Biochemist: The target is a DUF930 domain-containing protein from Hyphomicrobiales, possibly just one domain of it, and the binder is a nanobody.

Target sequence: MKYASCPFAAGFIYIIATTNVFAINALETQQLEQLDTQTRLEQRCDIEAMERLHKDTKWSPDKVLAYAYSDPKTGHHSIKAEGAAFRAKGKWYHLSYNCIAEDNHITIKSFDYKIGKLIPRKNWEKHYLVP

Starting nanobody: EVQLVESGGGLVQPGGSLRLSCAASGVDDGNYLMGWFRQAPGKGREFVATHINGPHIQRTNYADSVKGRFTISRDNAGNSVYLQMNSLRAEDTAVYYCLFLDLGFTSRPDEFLYWGQGTQVTVSS

In silico complex, binder last:
Amino acid sequence: MKYASCPFAAGFIYIIATTNVFAINALETQQLEQLDTQTRLEQRCDIEAMERLHKDTKWSPDKVLAYAYSDPKTGHHSIKAEGAAFRAKGKWYHLSYNCIAEDNHITIKSFDYKIGKLIPRKNWEKHYLVP
Amino acid sequence: EVQLVESGGGLVQPGGSLRLSCAASGVDDGNYLMGWFRQAPGKGREFVATHINGPHIQRTNYADSVKGRFTISRDNAGNSVYLQMNSLRAEDTAVYYCLFLDLGFTSRPDEFLYWGQGTQVTVSS
């Protein structure tokens, strides 16, 4: 006679996927709310990029630019920035991201990104990348 | 410390023109937005115009109420922004504030939005 092995579903912690987005604090919100709707979206998405890079990696970025290499494609509540860049520890790196916000341009619905290669220093000046 | 100094406000008759200037100091970054907001008495601050200048983008945005009458321009070498205001109307009467926004801001800035002290524009006969 065979007894079925004990199911081990109880040993697997149900990982609730953390949202890939961050709530911003009241001071950040107050400043963003002073901006026109398009500028608010752009700044909010760059904040999200910076927070995600900080959380998901060992990098400590201190600047993100959506349009270093190309003009982002924008919708009413979205930005696709294929030519972005970020600065970390005095060096610049290629970045692409997709950002979708709610109508208030404060709450982020979704955010995805890809980190690219180091940008050679000889290319910084023409792309407005400061050390 | 970022500091903004506006100038060029004044009293003007309807249909007249003024040119506002704003000079930014304490900035080293070439990637920033500058612009103008205004506040009439008893009202909140209202968007007027913004300008971004970058290697692949040079973008201006205007409030609908000023399109065709106001022109924003920028001197990238001097970190100054200008607002040419033509065909002025009584409803343009306000304190005009220069805005500086550090695009892409630092890793944990509590402040990324800076305002000037304001310059009064009065349109009256």

Where does it sit?

Structural biologist: Across the target's helical face around Gln31, Leu35 and Gln43, the strand carrying Lys63, and loops bearing Tyr67 and Tyr128. All structures and binding effects here are computed, not measured. Numbering runs sequentially along each chain, not by an antibody scheme.

Biochemist: Is the candidate with p.Gly54Ile, p.Leu101Met, p.Ser107Glu and p.Asp110Ser likely to strengthen binding?

Structural biologist: No, it is probably neutral, so the start remains the working design. In CDR3, Met101 rests on target Leu35 and Gln43 as leucine does. CDR2's Ile54 reaches target Tyr67, but Ser110 loses a backbone hydrogen bond to target Gln31.

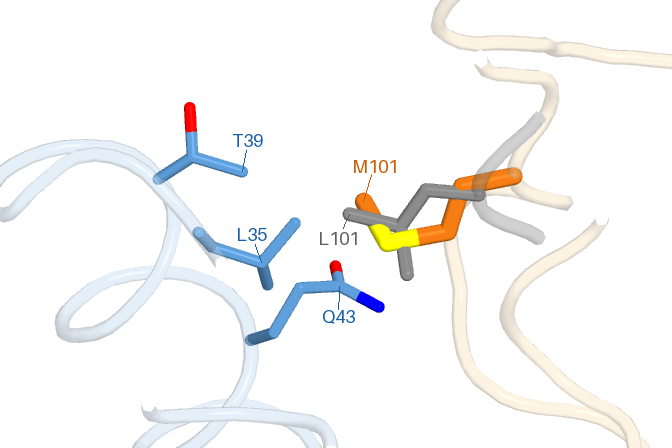
p.Leu101Met near target Leu35, Thr39 and Gln43, with the old side chain gray, the new orange and target residues blue. Only one of the repeated predictions is pictured each time, with dashes for its possible hydrogen bonds; some don't hold up in repeat predictions, and the text doesn't count them.

Biochemist: Do p.Asn31Phe, p.Arg59Glu, p.Phe105Gln and p.Arg108Met bring about stronger binding?

Structural biologist: No, predicted binding weakens greatly. Replacing the arginines removes salt bridges to target Glu42 and Glu28. Phe31 loses asparagine's hydrogen bond to the target's Tyr128 backbone, and Gln105 only grazes target Ile47. Any of these could contribute.

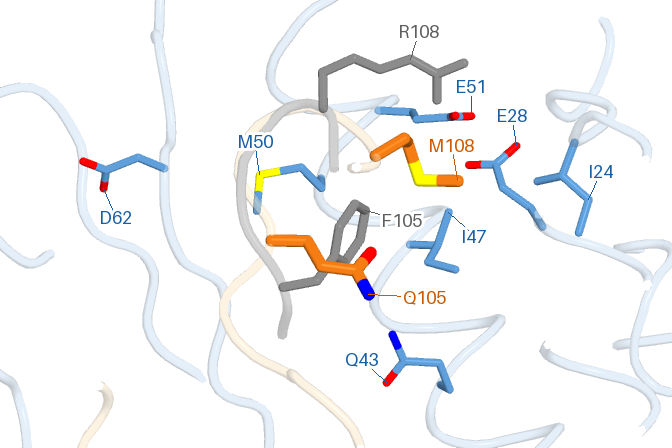
p.Phe105Gln and p.Arg108Met near target Glu28, Ile47 and Glu51.

Biochemist: Would p.Ser107Val be worth keeping?

Structural biologist: Not especially; modelled binding barely changes. Valine settles against target Met50, which serine only brushes, but the nanobody's Arg108 loses its salt bridge to target Glu28.

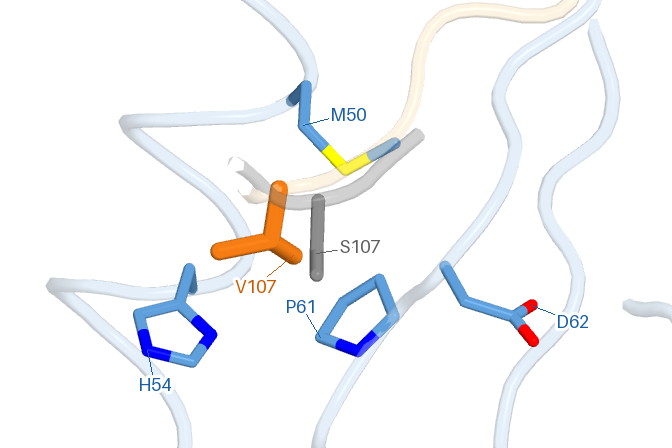
p.Ser107Val near target Met50, Pro61 and Asp62.

Biochemist: Would p.Gly30Arg count as affinity-maturing?

Structural biologist: Yes, predicted affinity improves, and this becomes the working design. Glycine in CDR1 hardly reaches the target. Arginine lies against target Tyr128 and engages Glu125 through a salt bridge and a hydrogen bond to its backbone. CDR3 also gains hydrogen bonds to the target's strand.

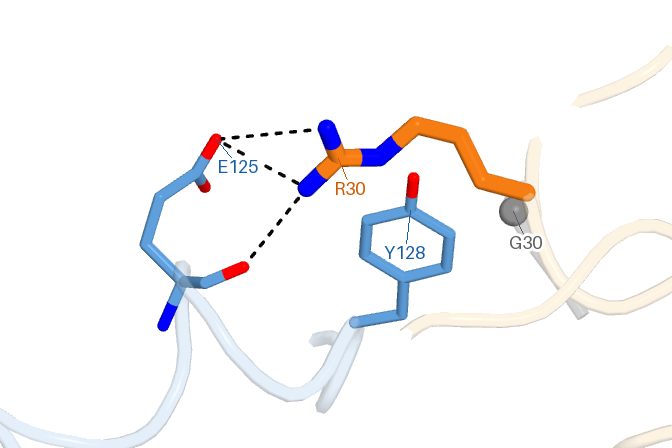
p.Gly30Arg near target Glu125 and Tyr128.

Biochemist: How would you describe the impact of p.Ser107Ala?

Structural biologist: Negligible, most likely. Backbone hydrogen bonds from nanobody positions 107 and 105 to target Asp62 and Val64 disappear, apparently at little cost.

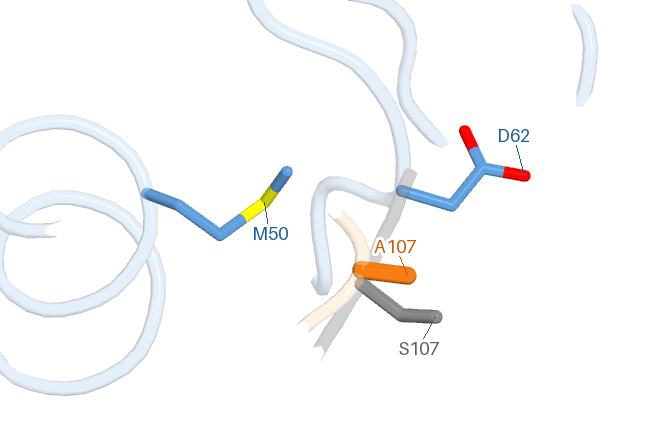
p.Ser107Ala near target Met50 and Asp62.

Biochemist: Are p.Thr50Ser, p.Leu101Pro, p.Ser107Lys and p.Leu113Asn likely to strengthen binding?

Structural biologist: No, they probably weaken it severely, and the nanobody shifts. Ser50 gains a hydrogen bond to target Asp36, but Pro101 and Asn113 lose the leucines' hold around target Leu35. Stripping that hydrophobic patch is a plausible cause.

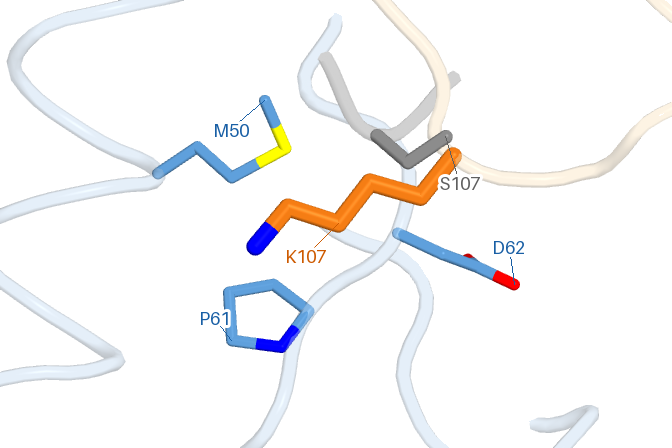
p.Ser107Lys near target Met50, Pro61 and Asp62.

Biochemist: Do p.Ile52Leu, p.Asn53Pro, p.Gly54Thr and p.Arg108Thr give stronger binding than the working design?

Structural biologist: Yes, stronger binding is predicted, and all four carry forward. Leu52 and Thr54 now lean on target Tyr67, and the nanobody's His56 gains hydrogen bonds to that loop's backbone. A snugger CDR2 may outweigh Arg108's lost salt bridges to target Glu28 and Glu51, though no single mutation can be credited.

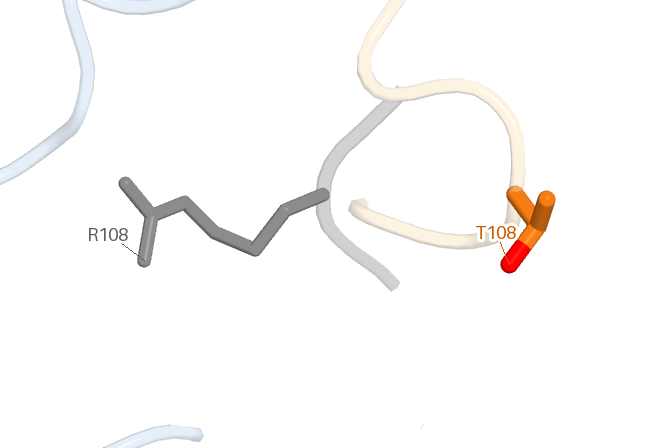
p.Arg108Thr, with the old binder laid onto the new pose and no target residue close enough to draw.

Biochemist: Would p.Thr54Tyr be worth adopting?

Structural biologist: No, predicted binding declines. Tyrosine keeps the contact with target Tyr67 and adds Pro72, but the nanobody's His56 loses its hydrogen bond to the Tyr67 backbone. The ring may be too bulky here.

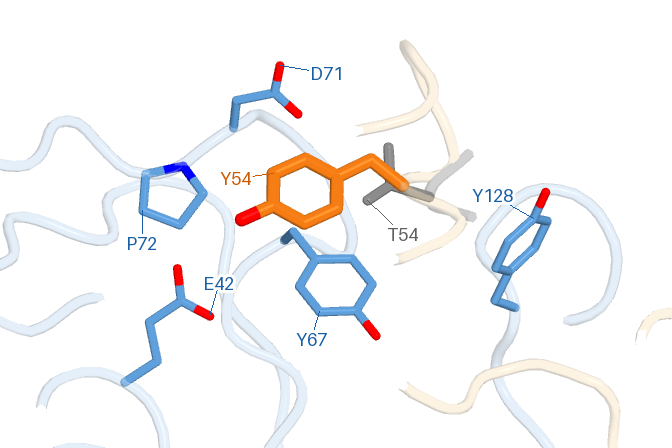
p.Thr54Tyr near target Tyr67, Asp71 and Pro72.

Biochemist: Would p.Asp102Arg with p.Phe105Val be considered affinity-maturing?

Structural biologist: Yes, the pair raises computed affinity and joins the working design. Position 102 trades its salt bridge with target Lys63 for a backbone hydrogen bond to target Gln43, while the smaller Val105 still touches Lys63. The nanobody's Asp29 and Asn31 now engage that lysine, so the gain may come from rearrangement around it.

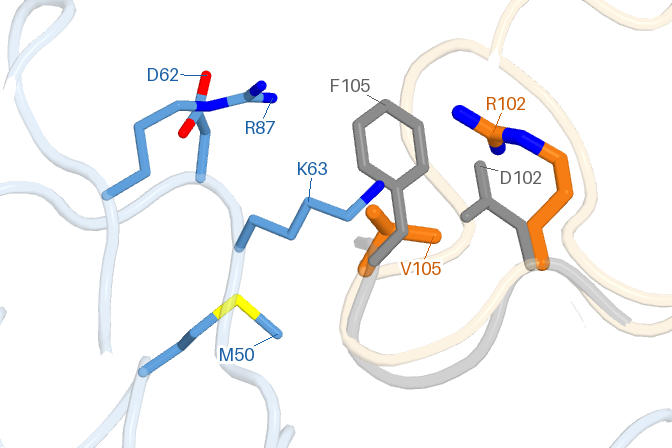
p.Phe105Val and p.Asp102Arg near target Met50, Asp62 and Lys63.

Biochemist: What is the impact of p.Pro55Asp, p.Leu101Met, p.Leu103Tyr and p.Phe112Trp?

Structural biologist: Negative, most likely. Asp55 and Tyr103 add hydrogen bonds to target His127 and Glu42, but Trp112 lacks phenylalanine's backbone bond to target Gln31. CDR2 also loses bonds to target Ala68, Ser70 and Asp71's original partner, nanobody Thr54, lets go of it, which may offset the gains.

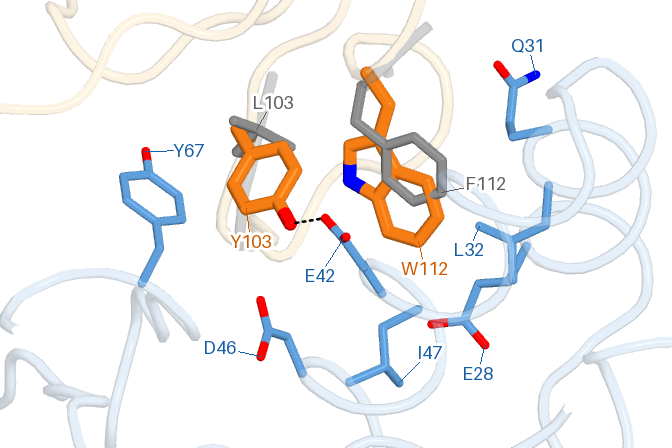
p.Phe112Trp and p.Leu103Tyr near target Gln31, Glu42, Ile47 and Tyr67.

Biochemist: Is p.Leu99Arg likely to strengthen binding?

Structural biologist: No, it probably weakens it. Leucine, at the base of CDR3, skims target Leu35; arginine presses against it and pairs with target Asp36. Those contacts don't explain the decline, though partly burying a charge can be costly.

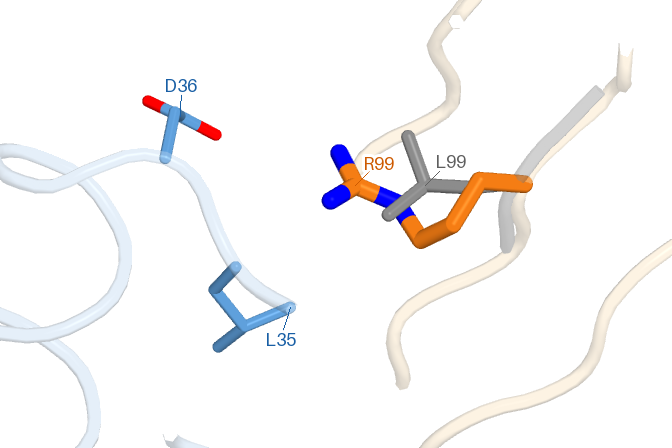
p.Leu99Arg near target Leu35 and Asp36.

Biochemist: Do p.Arg30Ile and p.Thr106Asn bring about stronger binding?

Structural biologist: No, predicted binding matches the working design. Ile30 gives up the bonds to target Glu125 but covers Tyr128 and Val130, while Asn106 loosens contact with target Met50. Covering Tyr128 may therefore matter more than charge at position 30.

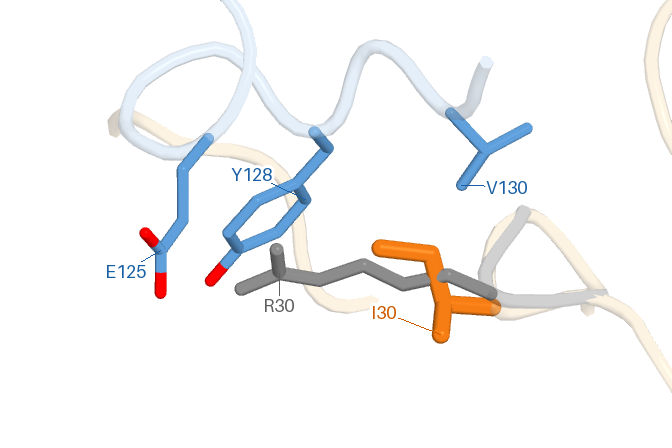
p.Arg30Ile near target Glu125, Tyr128 and Val130.

Biochemist: Would p.Glu111Tyr be worth keeping?

Structural biologist: Not especially; expected binding hardly moves. Both side chains rest on target Gln31, and tyrosine's extra reach to target Leu27 seems to add little.

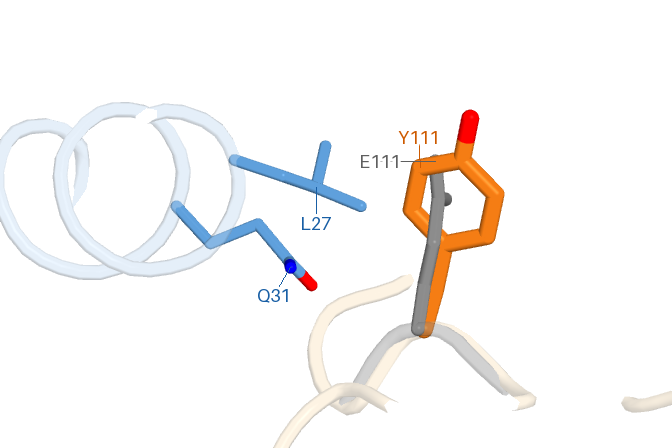
p.Glu111Tyr near target Leu27 and Gln31.

Biochemist: Would p.Asp29Glu, p.Leu33Tyr, p.Leu52Tyr and p.Leu113Pro mature affinity?

Structural biologist: No, they sharply erode predicted affinity. Glu29 keeps the salt bridge to target Lys63 and Tyr33 bonds to target Asp36, but Tyr52 leaves target Tyr67. Pro113, which has no amide hydrogen, loses the backbone bond to target Gln31, along with packing on Gln34 and Leu35. The blame cannot be apportioned.

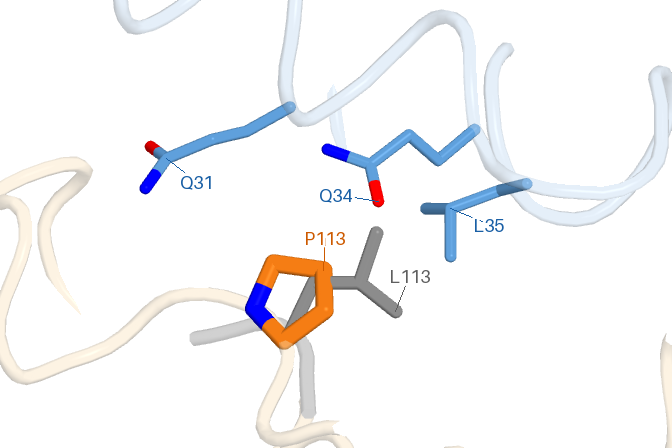
p.Leu113Pro near target Gln31, Gln34 and Leu35.

Biochemist: How would you describe the impact of p.Leu101Phe?

Structural biologist: Negative, most likely. The ring extends beyond target Leu35 to Gln31 and Leu32, but the nanobody's framework Phe37 loses contact with target Leu35 and Asp36. The extra bulk may crowd out its neighbor.

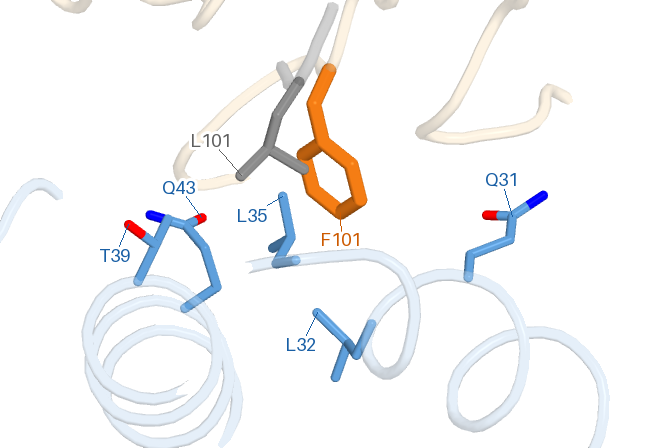
p.Leu101Phe near target Gln31, Leu32 and Leu35.

Biochemist: Is p.Thr106Val likely to strengthen binding?

Structural biologist: No, it is probably neutral. These similarly shaped side chains both sit on target Met50, so the hydroxyl appears dispensable.

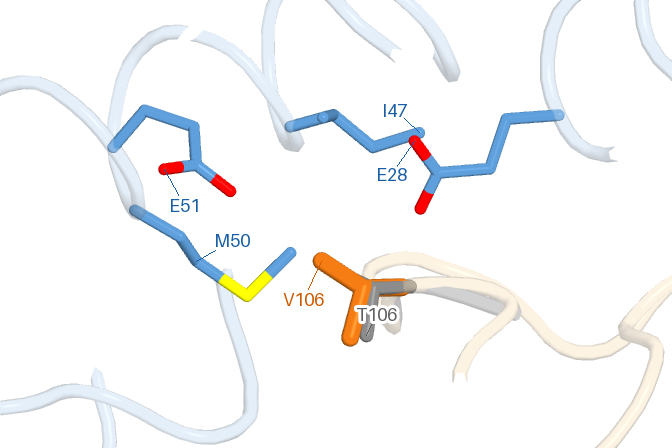
p.Thr106Val near target Ile47 and Met50.

Biochemist: Does p.Asn31Trp bring about stronger binding?

Structural biologist: No, modelled binding falls steeply. Tryptophan spreads over target Leu65, Tyr67, Ala68 and Tyr128, but forfeits asparagine's hydrogen bonds to Lys63 and Tyr67. The nanobody's Pro55 also comes off target Tyr67. This spot seems to suit a small polar residue, consistent with the earlier phenylalanine candidate.

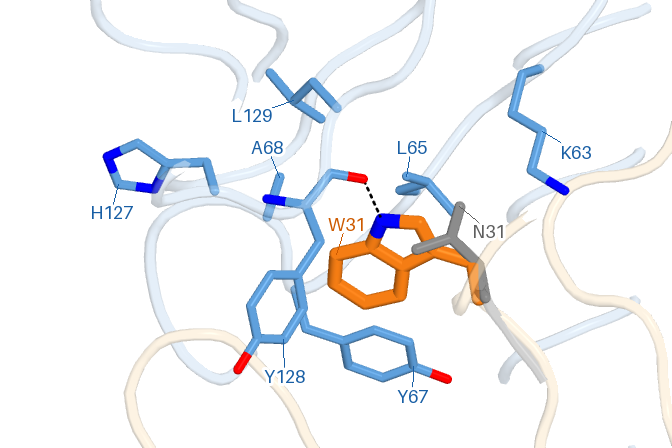
p.Asn31Trp near target Lys63, Leu65, Tyr67 and Tyr128.

Biochemist: Would p.Tyr32Ile, p.Thr54Glu, p.Glu111Asp and p.Leu113Ala be worth adopting?

Structural biologist: Not especially; predicted binding barely changes. Position 32 makes no steady contact either way. Glu54 stays on target Tyr67 but loses the hydrogen bond to Asp71, while Asp111 gains one to target Gln31. Ala113 sheds leucine's packing yet keeps the backbone bond to Gln31, unlike asparagine or proline, suggesting that this bond matters more.

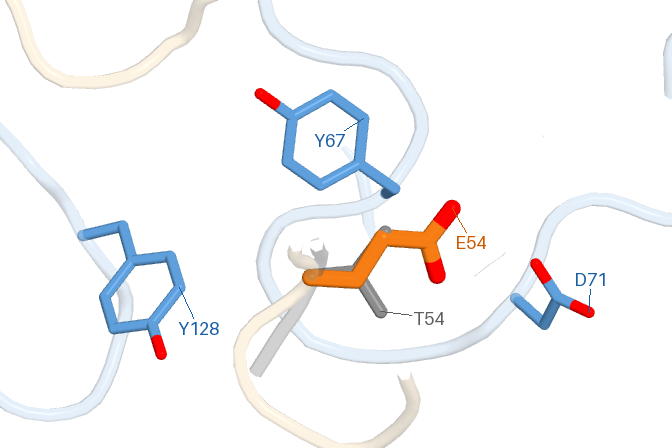
p.Thr54Glu near target Tyr67, Asp71 and Tyr128.

Biochemist: Which design comes out best?

Structural biologist: The one carrying p.Gly30Arg, p.Ile52Leu, p.Asn53Pro, p.Gly54Thr, p.Asp102Arg, p.Phe105Val and p.Arg108Thr. It is predicted to bind far better than the start, with a confidently modelled interface.

Final nanobody: EVQLVESGGGLVQPGGSLRLSCAASGVDDRNYLMGWFRQAPGKGREFVATHLPTPHIQRTNYADSVKGRFTISRDNAGNSVYLQMNSLRAEDTAVYYCLFLRLGVTSTPDEFLYWGQGTQVTVSS

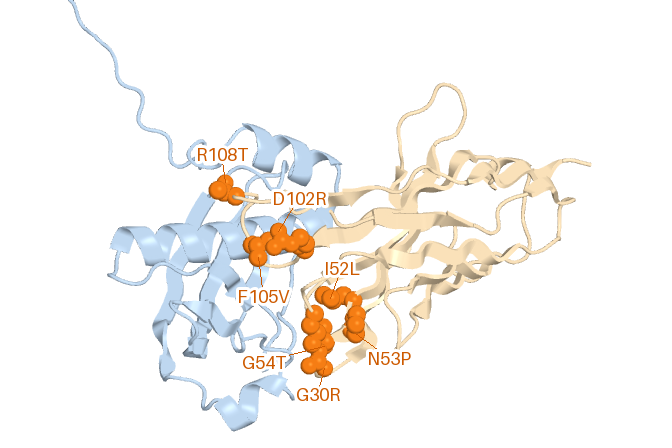
The final complex, target pale blue and nanobody pale orange, with side chains that differ from the start as orange spheres.

Biochemist: What does this target want from a binder?

Structural biologist: On the target's helical face, the predictions favor a leucine-sized hydrophobic residue at nanobody position 101, sharing target Leu35 with framework Phe37. They also retain nanobody Phe112 and backbone hydrogen bonds from CDR3 to target Gln31 and Gln43.

Around target Lys63 and Tyr128, they favor an acid at nanobody position 29, asparagine at 31, and a side chain at 30, arginine or perhaps isoleucine, that covers the tyrosine. Target Tyr67 suits modest side chains at nanobody positions 52, 54 and 55, with His56 bonding to the target's backbone and Arg59 pairing with its Glu42 and Asp71.

Nanobody positions 106, 107 and 111 look tolerant. The predictions argue against large rings at 31, 54 and 101, arginine at 99 and, less certainly, proline at 101 or 113. Extra contact tends not to help when it displaces an existing fit.